Editing a minibinder against Gp27

The binder covered a Gp27 surface made of two exposed strand edges, a helix with both polar and nonpolar side chains, and an adjoining stretch of sheet. In the starting 93-residue design, the binder's two strands paired with those edges while its fourth helix lay against the target's helix. All structures and outcomes here were computed by prediction, and none was measured in an experiment.

Gp27 sequence: MIKIPVELDEEKKTVELEYVDVQFLACLSKFSGNKFSPKKTYSLTAKDVSEHLGIDISSAYEIANEAVHTFVGLAFIFKEDGKEQFSKFMLRCMLRPPENEEDVIAEFMFSEQGCRCLPMMVNAAVDALKEKQS

Starting binder: QEFRLDLDFDVDDPKEAMIQIAIKMLENGGKIEIAEEAKKILEKFKNSDDKEEKRKIYEELKKVLEEKVKDPQLLRFLKKLLNLPEKQRFINQ

Each trial edited the parent sequence, meaning the best binder so far, and was compared with it.

Trial 1 combined Val11Met, Pro14Val and Arg76Asn. Binder Val11 had grazed target Phe86, binder Pro14 had rested on target Ile77 and Phe86, and binder Arg76 had formed a salt bridge with target Glu66. The variant ranked far worse. It could not be placed on the target with confidence, so its contacts and the cause remained unknown.

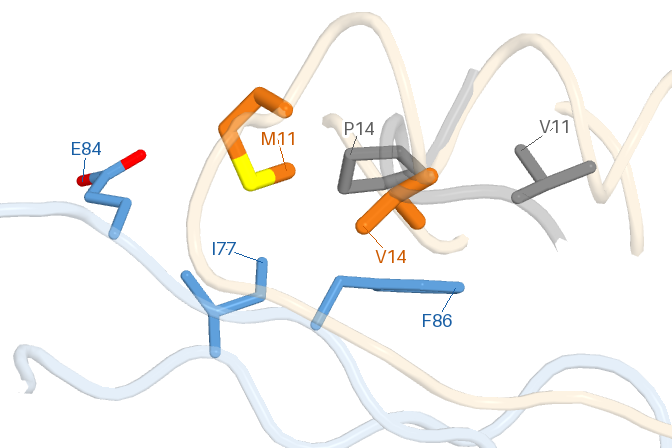
Pro14Val and Val11Met laid onto the parent pose near target Ile77, Glu84 and Phe86, with old side chains gray, new ones orange and target residues blue. Only one of the repeated predictions is pictured each time, with dashes for its possible hydrogen bonds; only those that persist from model to model count as bonds in the text.

Trial 2 made Gln1Trp, Lys80His and Ile91Glu. The glutamine had skimmed target Leu95 and Pro97, the lysine had hydrogen-bonded to target Thr70, and the isoleucine had lain on target Ile77. A large predicted loss followed. The tryptophan reached target Arg96 and the histidine kept the bond, but the glutamate sat near target Glu11. Trading nonpolar contact for charge repulsion probably contributed.

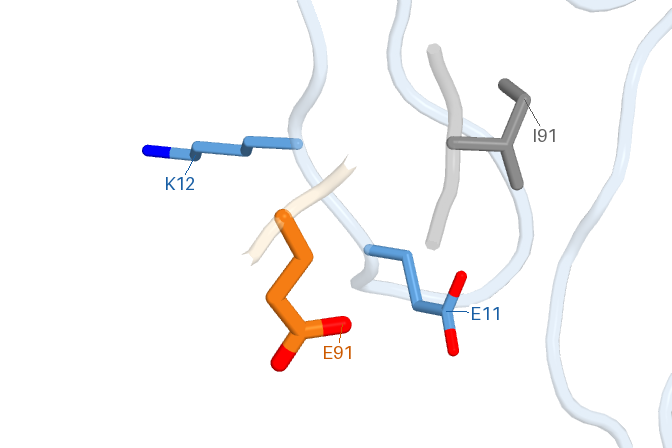
Ile91Glu near target Glu11 and Lys12, with the old binder laid onto the new pose.

Trial 3 edited both strands with Phe3Leu and Asn92Phe. The old phenylalanine had touched target His69 and Leu95, and the asparagine had shared a backbone hydrogen bond with target Ile77. The modelled interaction got stronger, and both edits were carried forward. The leucine still held target Leu95, while binder Phe92 gave up the backbone bond and settled among target Val6, Glu7, Leu8, Glu11, Lys13 and Phe76. Burying a ring there plausibly helped, though neither edit was tested alone.

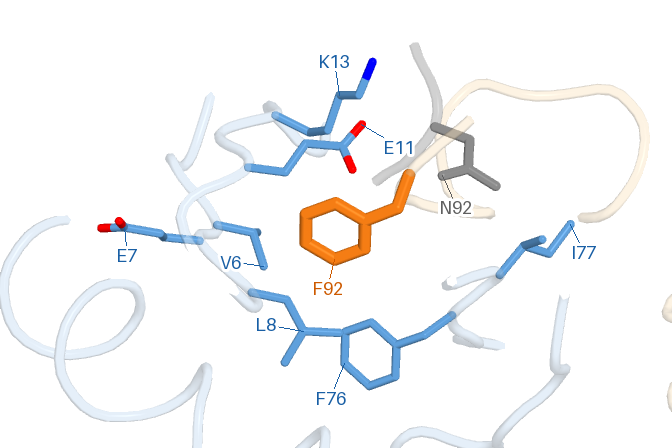
Asn92Phe with target Val6, Leu8, Lys13 and Phe76.

Trial 4 changed the fourth helix with Phe77Asn, Leu81Ala and Gln88Asn. The ring had covered target Asn65, Glu66 and His69, the leucine had brushed target Gly73, and the glutamine had just reached target Val15 and Glu16. This ranked worse. Binder Asn77 retained only target His69, the alanine made faint contact, and binder Asn88 had no steady partner. The smaller side chains probably covered the target helix less well.

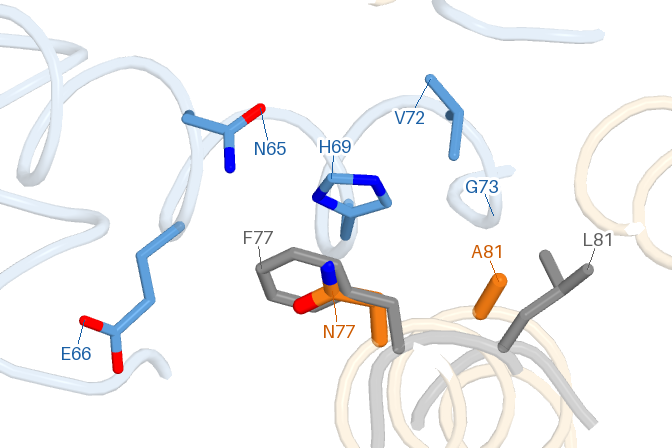
Phe77Asn and Leu81Ala opposite target Asn65, Glu66, His69 and Gly73.

Trial 5 introduced Leu5Met, Phe77Tyr and Phe90Tyr, at residues that had touched target Cys93, the target helix and target Ala75, respectively. The ranking was essentially unchanged. The methionine kept the leucine's contacts, binder Tyr77 hydrogen-bonded to target Asn65 and Glu66, and binder Tyr90 met target Val6 and Phe76. The new bonds may only have repaid the cost of taking polar groups out of water.

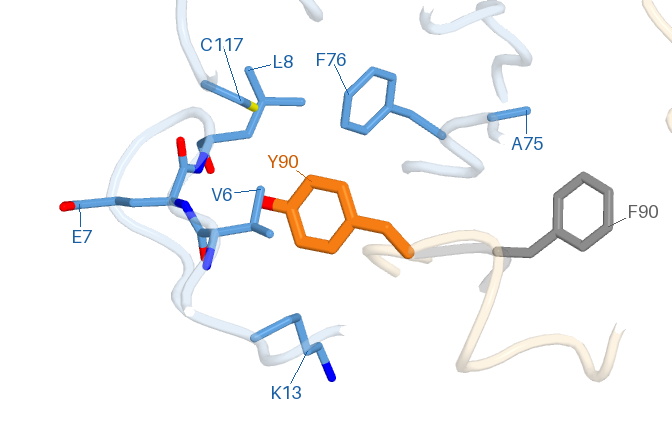
Phe90Tyr with target Val6, Ala75 and Phe76.

Trial 6 paired Glu2Ile with Phe90Tyr. The glutamate had lain loosely along target Met94 to Pro97, and the ring against target Ala75. Neither a gain nor a loss was predicted. The isoleucine leaned on target Arg96, while the tyrosine only skimmed the area around target Val15 and Phe76, suggesting that it had no snug fit there.

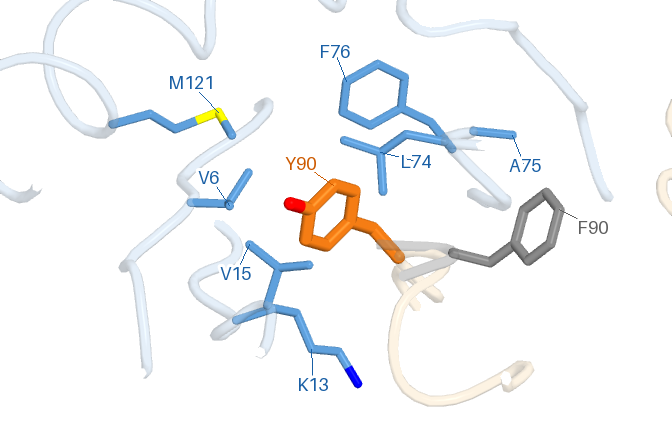
Phe90Tyr near target Val15, Ala75 and Phe76, with the old binder laid onto the new pose.

In trial 7, Arg76Asn and Phe90Leu replaced the partners of target Glu66 and Ala75. The modelled interaction got weaker. The leucine nestled against target Val6, Leu74 and Phe76 and made backbone bonds to target Ala75 and Ile77. However, the asparagine lost the salt bridge, and binder Phe77 slipped off target Asn65 and Glu66. Losses along the helix seemingly outweighed the closer strand pairing.

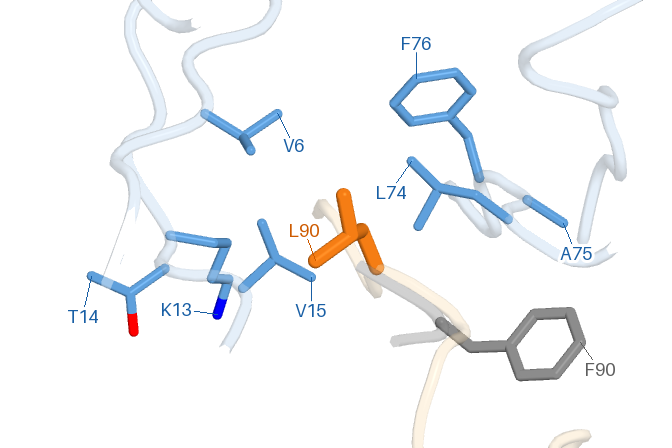
Phe90Leu with target Val6, Leu74, Ala75 and Phe76.

Trial 8 tried Leu7Ile, Lys80Arg and Gln93His. The leucine had sat among target Val72, Lys88, Met90 and Leu91, the lysine had bonded to target Glu66 and Thr70, and the glutamine had grazed target Glu11. The variant ranked about level. The isoleucine and arginine preserved most contacts, as might be expected from their similar chemistry, and the histidine's backbone bonded to target Glu11.

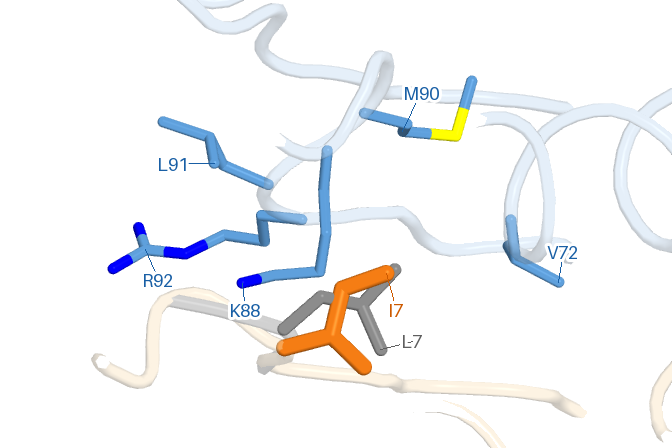
Leu7Ile among target Val72, Lys88, Met90 and Leu91.

Trial 9 brought together Leu84His, Pro85Ser and Phe90Ile. The leucine had rested on target Gly73, the proline had lacked a steady partner, and the ring had touched target Ala75. The set was predicted to stabilize the complex and joined the parent sequence. The histidine left target Gly73, which the serine brushed. The isoleucine fitted among target Val6, Lys13, Val15, Leu74 and Phe76, with backbone bonds to target Ala75 and Ile77, and binder Gln88 also paired with that strand. A compact, strand-favoring side chain may have let the backbones meet, but its share of the gain was not isolated.

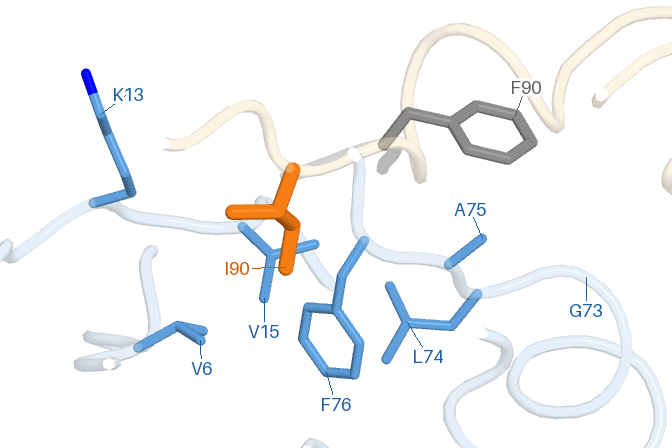
Phe90Ile with target Val6, Lys13, Val15, Leu74 and Phe76.

Trial 10 made Glu2Pro, Phe77Asn and Asn83Lys. The glutamate had by now formed a salt bridge with target Arg96, the ring had covered the target helix, and binder Asn83 had made no lasting contact. The result was a predicted loss. The proline could not form the bridge, the new asparagine touched only target His69, and the lysine stayed free. Either loss of contact could have been responsible.

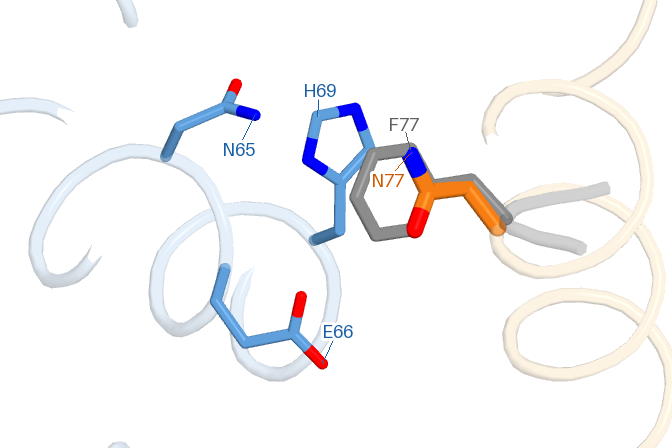
Phe77Asn facing target Asn65, Glu66 and His69.

Trial 11 combined Arg4Trp, Phe77Asn and Gln88Asn. The arginine had lain on target Met94 near the like-charged Arg96, the ring on the target helix, and the glutamine against target Glu16, Leu74 and Ala75. The design ranked worse. The tryptophan covered target Arg92 and Met94, but binder Asn77 held only target His69 and binder Asn88 only target Ala75. The shortened side chains likely cost more than any relief from repulsion.

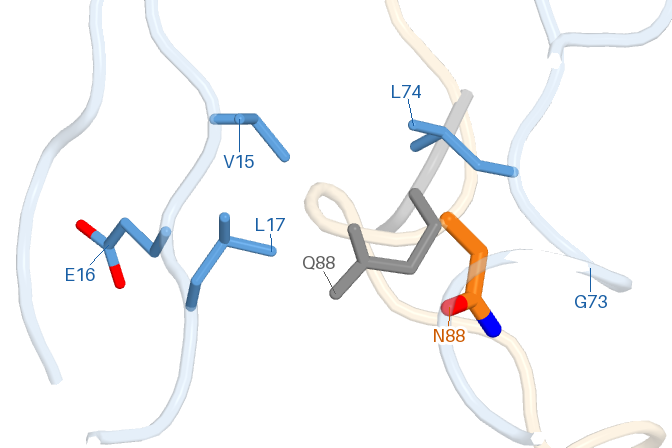
Gln88Asn near target Val15, Glu16 and Leu74.

Trial 12 tested Asp49Lys, in a loop without steady target contact, and Leu81Ala, where the leucine had brushed target Gly73. The pair was predicted to destabilize the complex. Neither new residue engaged the target, and binder Gln88 came away from target Leu74. Direct contacts explained little, though the leucine may have supported the binder's own fold.

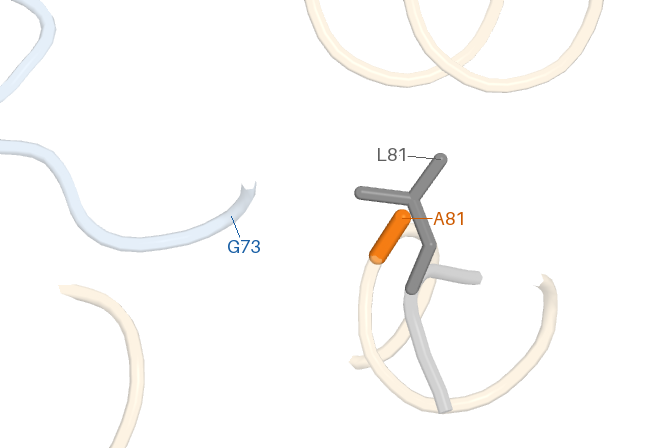
Leu81Ala beside target Gly73.

Trial 13 introduced Leu3Ile, Phe9Ile and Ile90Glu. The old residues had held target Leu95, target Lys88 and the patch around target Leu74, respectively. The modelled interaction weakened. Binder Ile3 kept its contacts, but binder Ile9 and Glu90 both disengaged, and the second strand's pairing loosened. A charge was probably ill suited to that largely nonpolar patch.

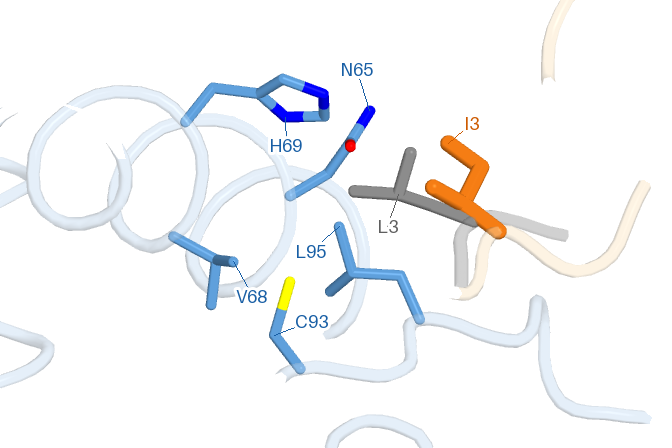
Leu3Ile with target Val68, His69 and Leu95.

Trial 14 paired Gln1Gly with Leu81Ala. The glutamine's backbone had bonded to target Tyr61, and the leucine had lightly touched target Gly73. This variant ranked below the parent sequence. Both contacts survived, yet binder Gln88 lost target Leu74 and Ala75, again suggesting an indirect effect of shrinking the leucine.

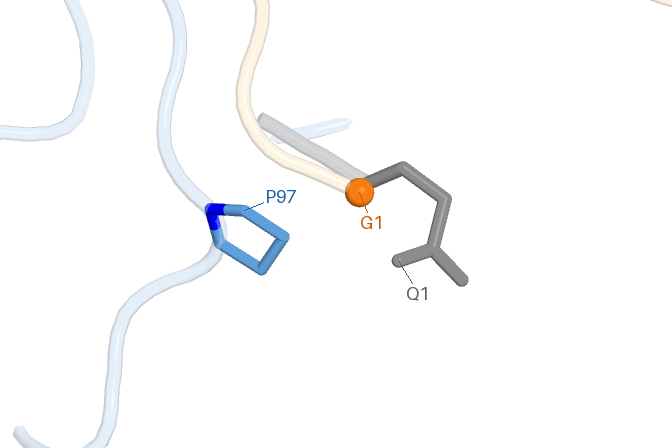
Gln1Gly near target Pro97.

Trial 15 made Glu2Ala, Met25Phe and Lys80Glu. The glutamate had bridged to target Arg96, the methionine had grazed target His69, and the lysine had bonded to target Thr70. The predicted loss was large. Although the new ring reached target His69 and Val72, the alanine lost the bridge, binder Glu80 had no steady partner, and binder Arg76 and Phe77 left target Glu66. Reversing a charge near that acidic residue plausibly unsettled the helix contact.

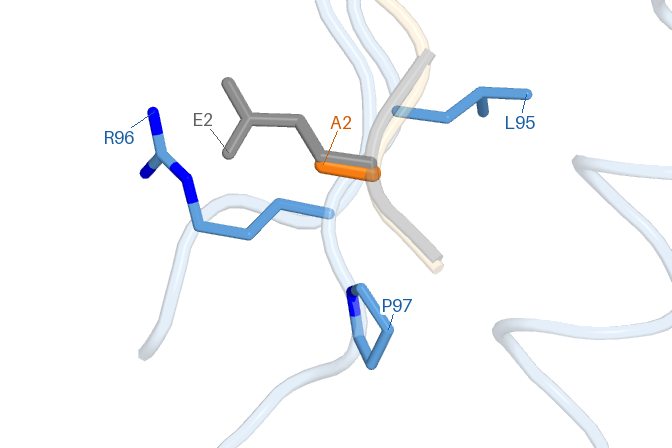
Glu2Ala alongside target Leu95, Arg96 and Pro97.

Trial 16 joined Gln1Gly and Phe77Asn, whose old residues had contacted target Tyr61 and target Asn65, Glu66 and His69, respectively. The modelled interaction became weaker. The glycine lost its backbone bond, and the asparagine held only target His69. Its hydrogen bond there apparently could not replace a broad ring.

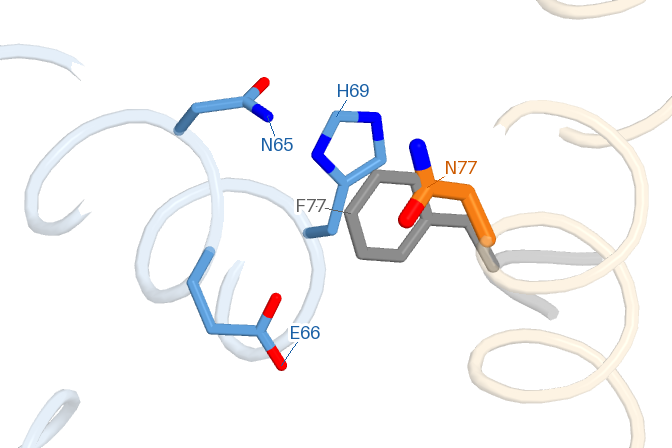
Phe77Asn with target Asn65, Glu66 and His69.

Trial 17 tried Arg4Met, Phe9Tyr and Gln93Asn, replacing the partners of target Met94, Lys88 and Glu11, respectively. It ranked worse. The tyrosine and asparagine kept the earlier contacts, while the methionine only skimmed target Cys93 and Met94. That thinner packing may have mattered, but the contacts gave no clear cause.

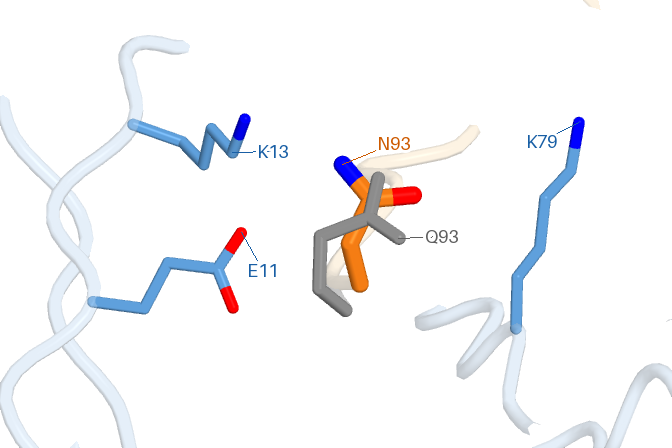
Gln93Asn near target Glu11, Lys13 and Lys79.

Trial 18 combined Phe77Tyr, Lys80Leu and Phe92Trp. The first ring had covered the target helix, the lysine had bonded to target Thr70, and the second ring had occupied the site around target Leu8, Phe76 and Phe78. The edits were predicted to destabilize the complex. Both new rings stayed in those sites, but the leucine could not hydrogen-bond to target Thr70. That loss, or crowding by the tryptophan, could have explained the result.

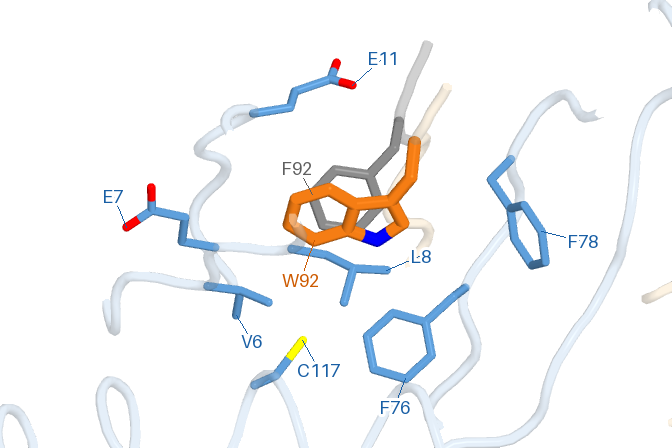
Phe92Trp among target Val6, Leu8, Phe76 and Phe78.

Trial 19 made Leu5Val and Arg76Lys. The leucine had both touched and backbone-bonded to target Cys93, and the arginine had bridged to target Glu66. The modelled interaction got much weaker. The lysine kept the bridge, but the valine retained only the backbone bond, and binder Asp8 no longer rested on target Leu91. Valine may have been too short, although the contacts hardly explained so large a drop.

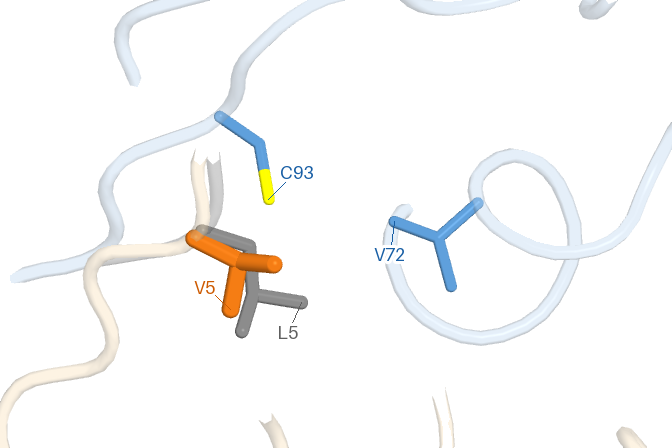
Leu5Val with target Val72 and Cys93.

The best design overall came from trial 9 and carried Phe3Leu, Leu84His, Pro85Ser, Phe90Ile and Asn92Phe. It ranked better than the start, and its interface was predicted with confidence.

Final binder: QELRLDLDFDVDDPKEAMIQIAIKMLENGGKIEIAEEAKKILEKFKNSDDKEEKRKIYEELKKVLEEKVKDPQLLRFLKKLLNHSEKQRIIFQ

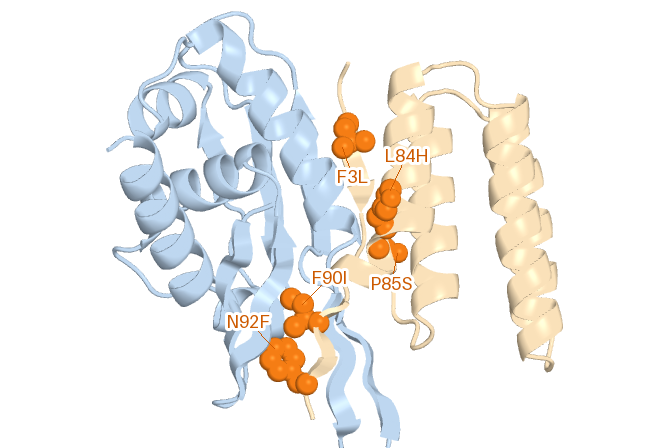
The whole final complex, with Gp27 pale blue, the binder pale orange and side chains that differ from the start as orange spheres.

The predictions favored a binder that paired with both Gp27 strand edges and placed nonpolar side chains beside them. In the second strand, that meant a compact isoleucine at binder position 90, against target Val6, Val15 and Leu74, and phenylalanine at 92, against target Leu8, Phe76 and Phe78. Along the other edge, it meant leucine-like side chains at binder positions 3, 5 and 7 and phenylalanine at 9. Against the target helix, the favored binder residues were an arginine at 76 for target Glu66, an aromatic ring at 77, and lysine or arginine at 80 for target Thr70. Binder Glu2, Leu81 and Gln88 also appeared worth keeping.

The predictions disfavored designs with glutamate at binder positions 80, 90 or 91, or with shorter side chains such as valine at 5, asparagine at 76 or 77, and alanine at 81. Because edits always came in groups, each of these preferences remained an inference.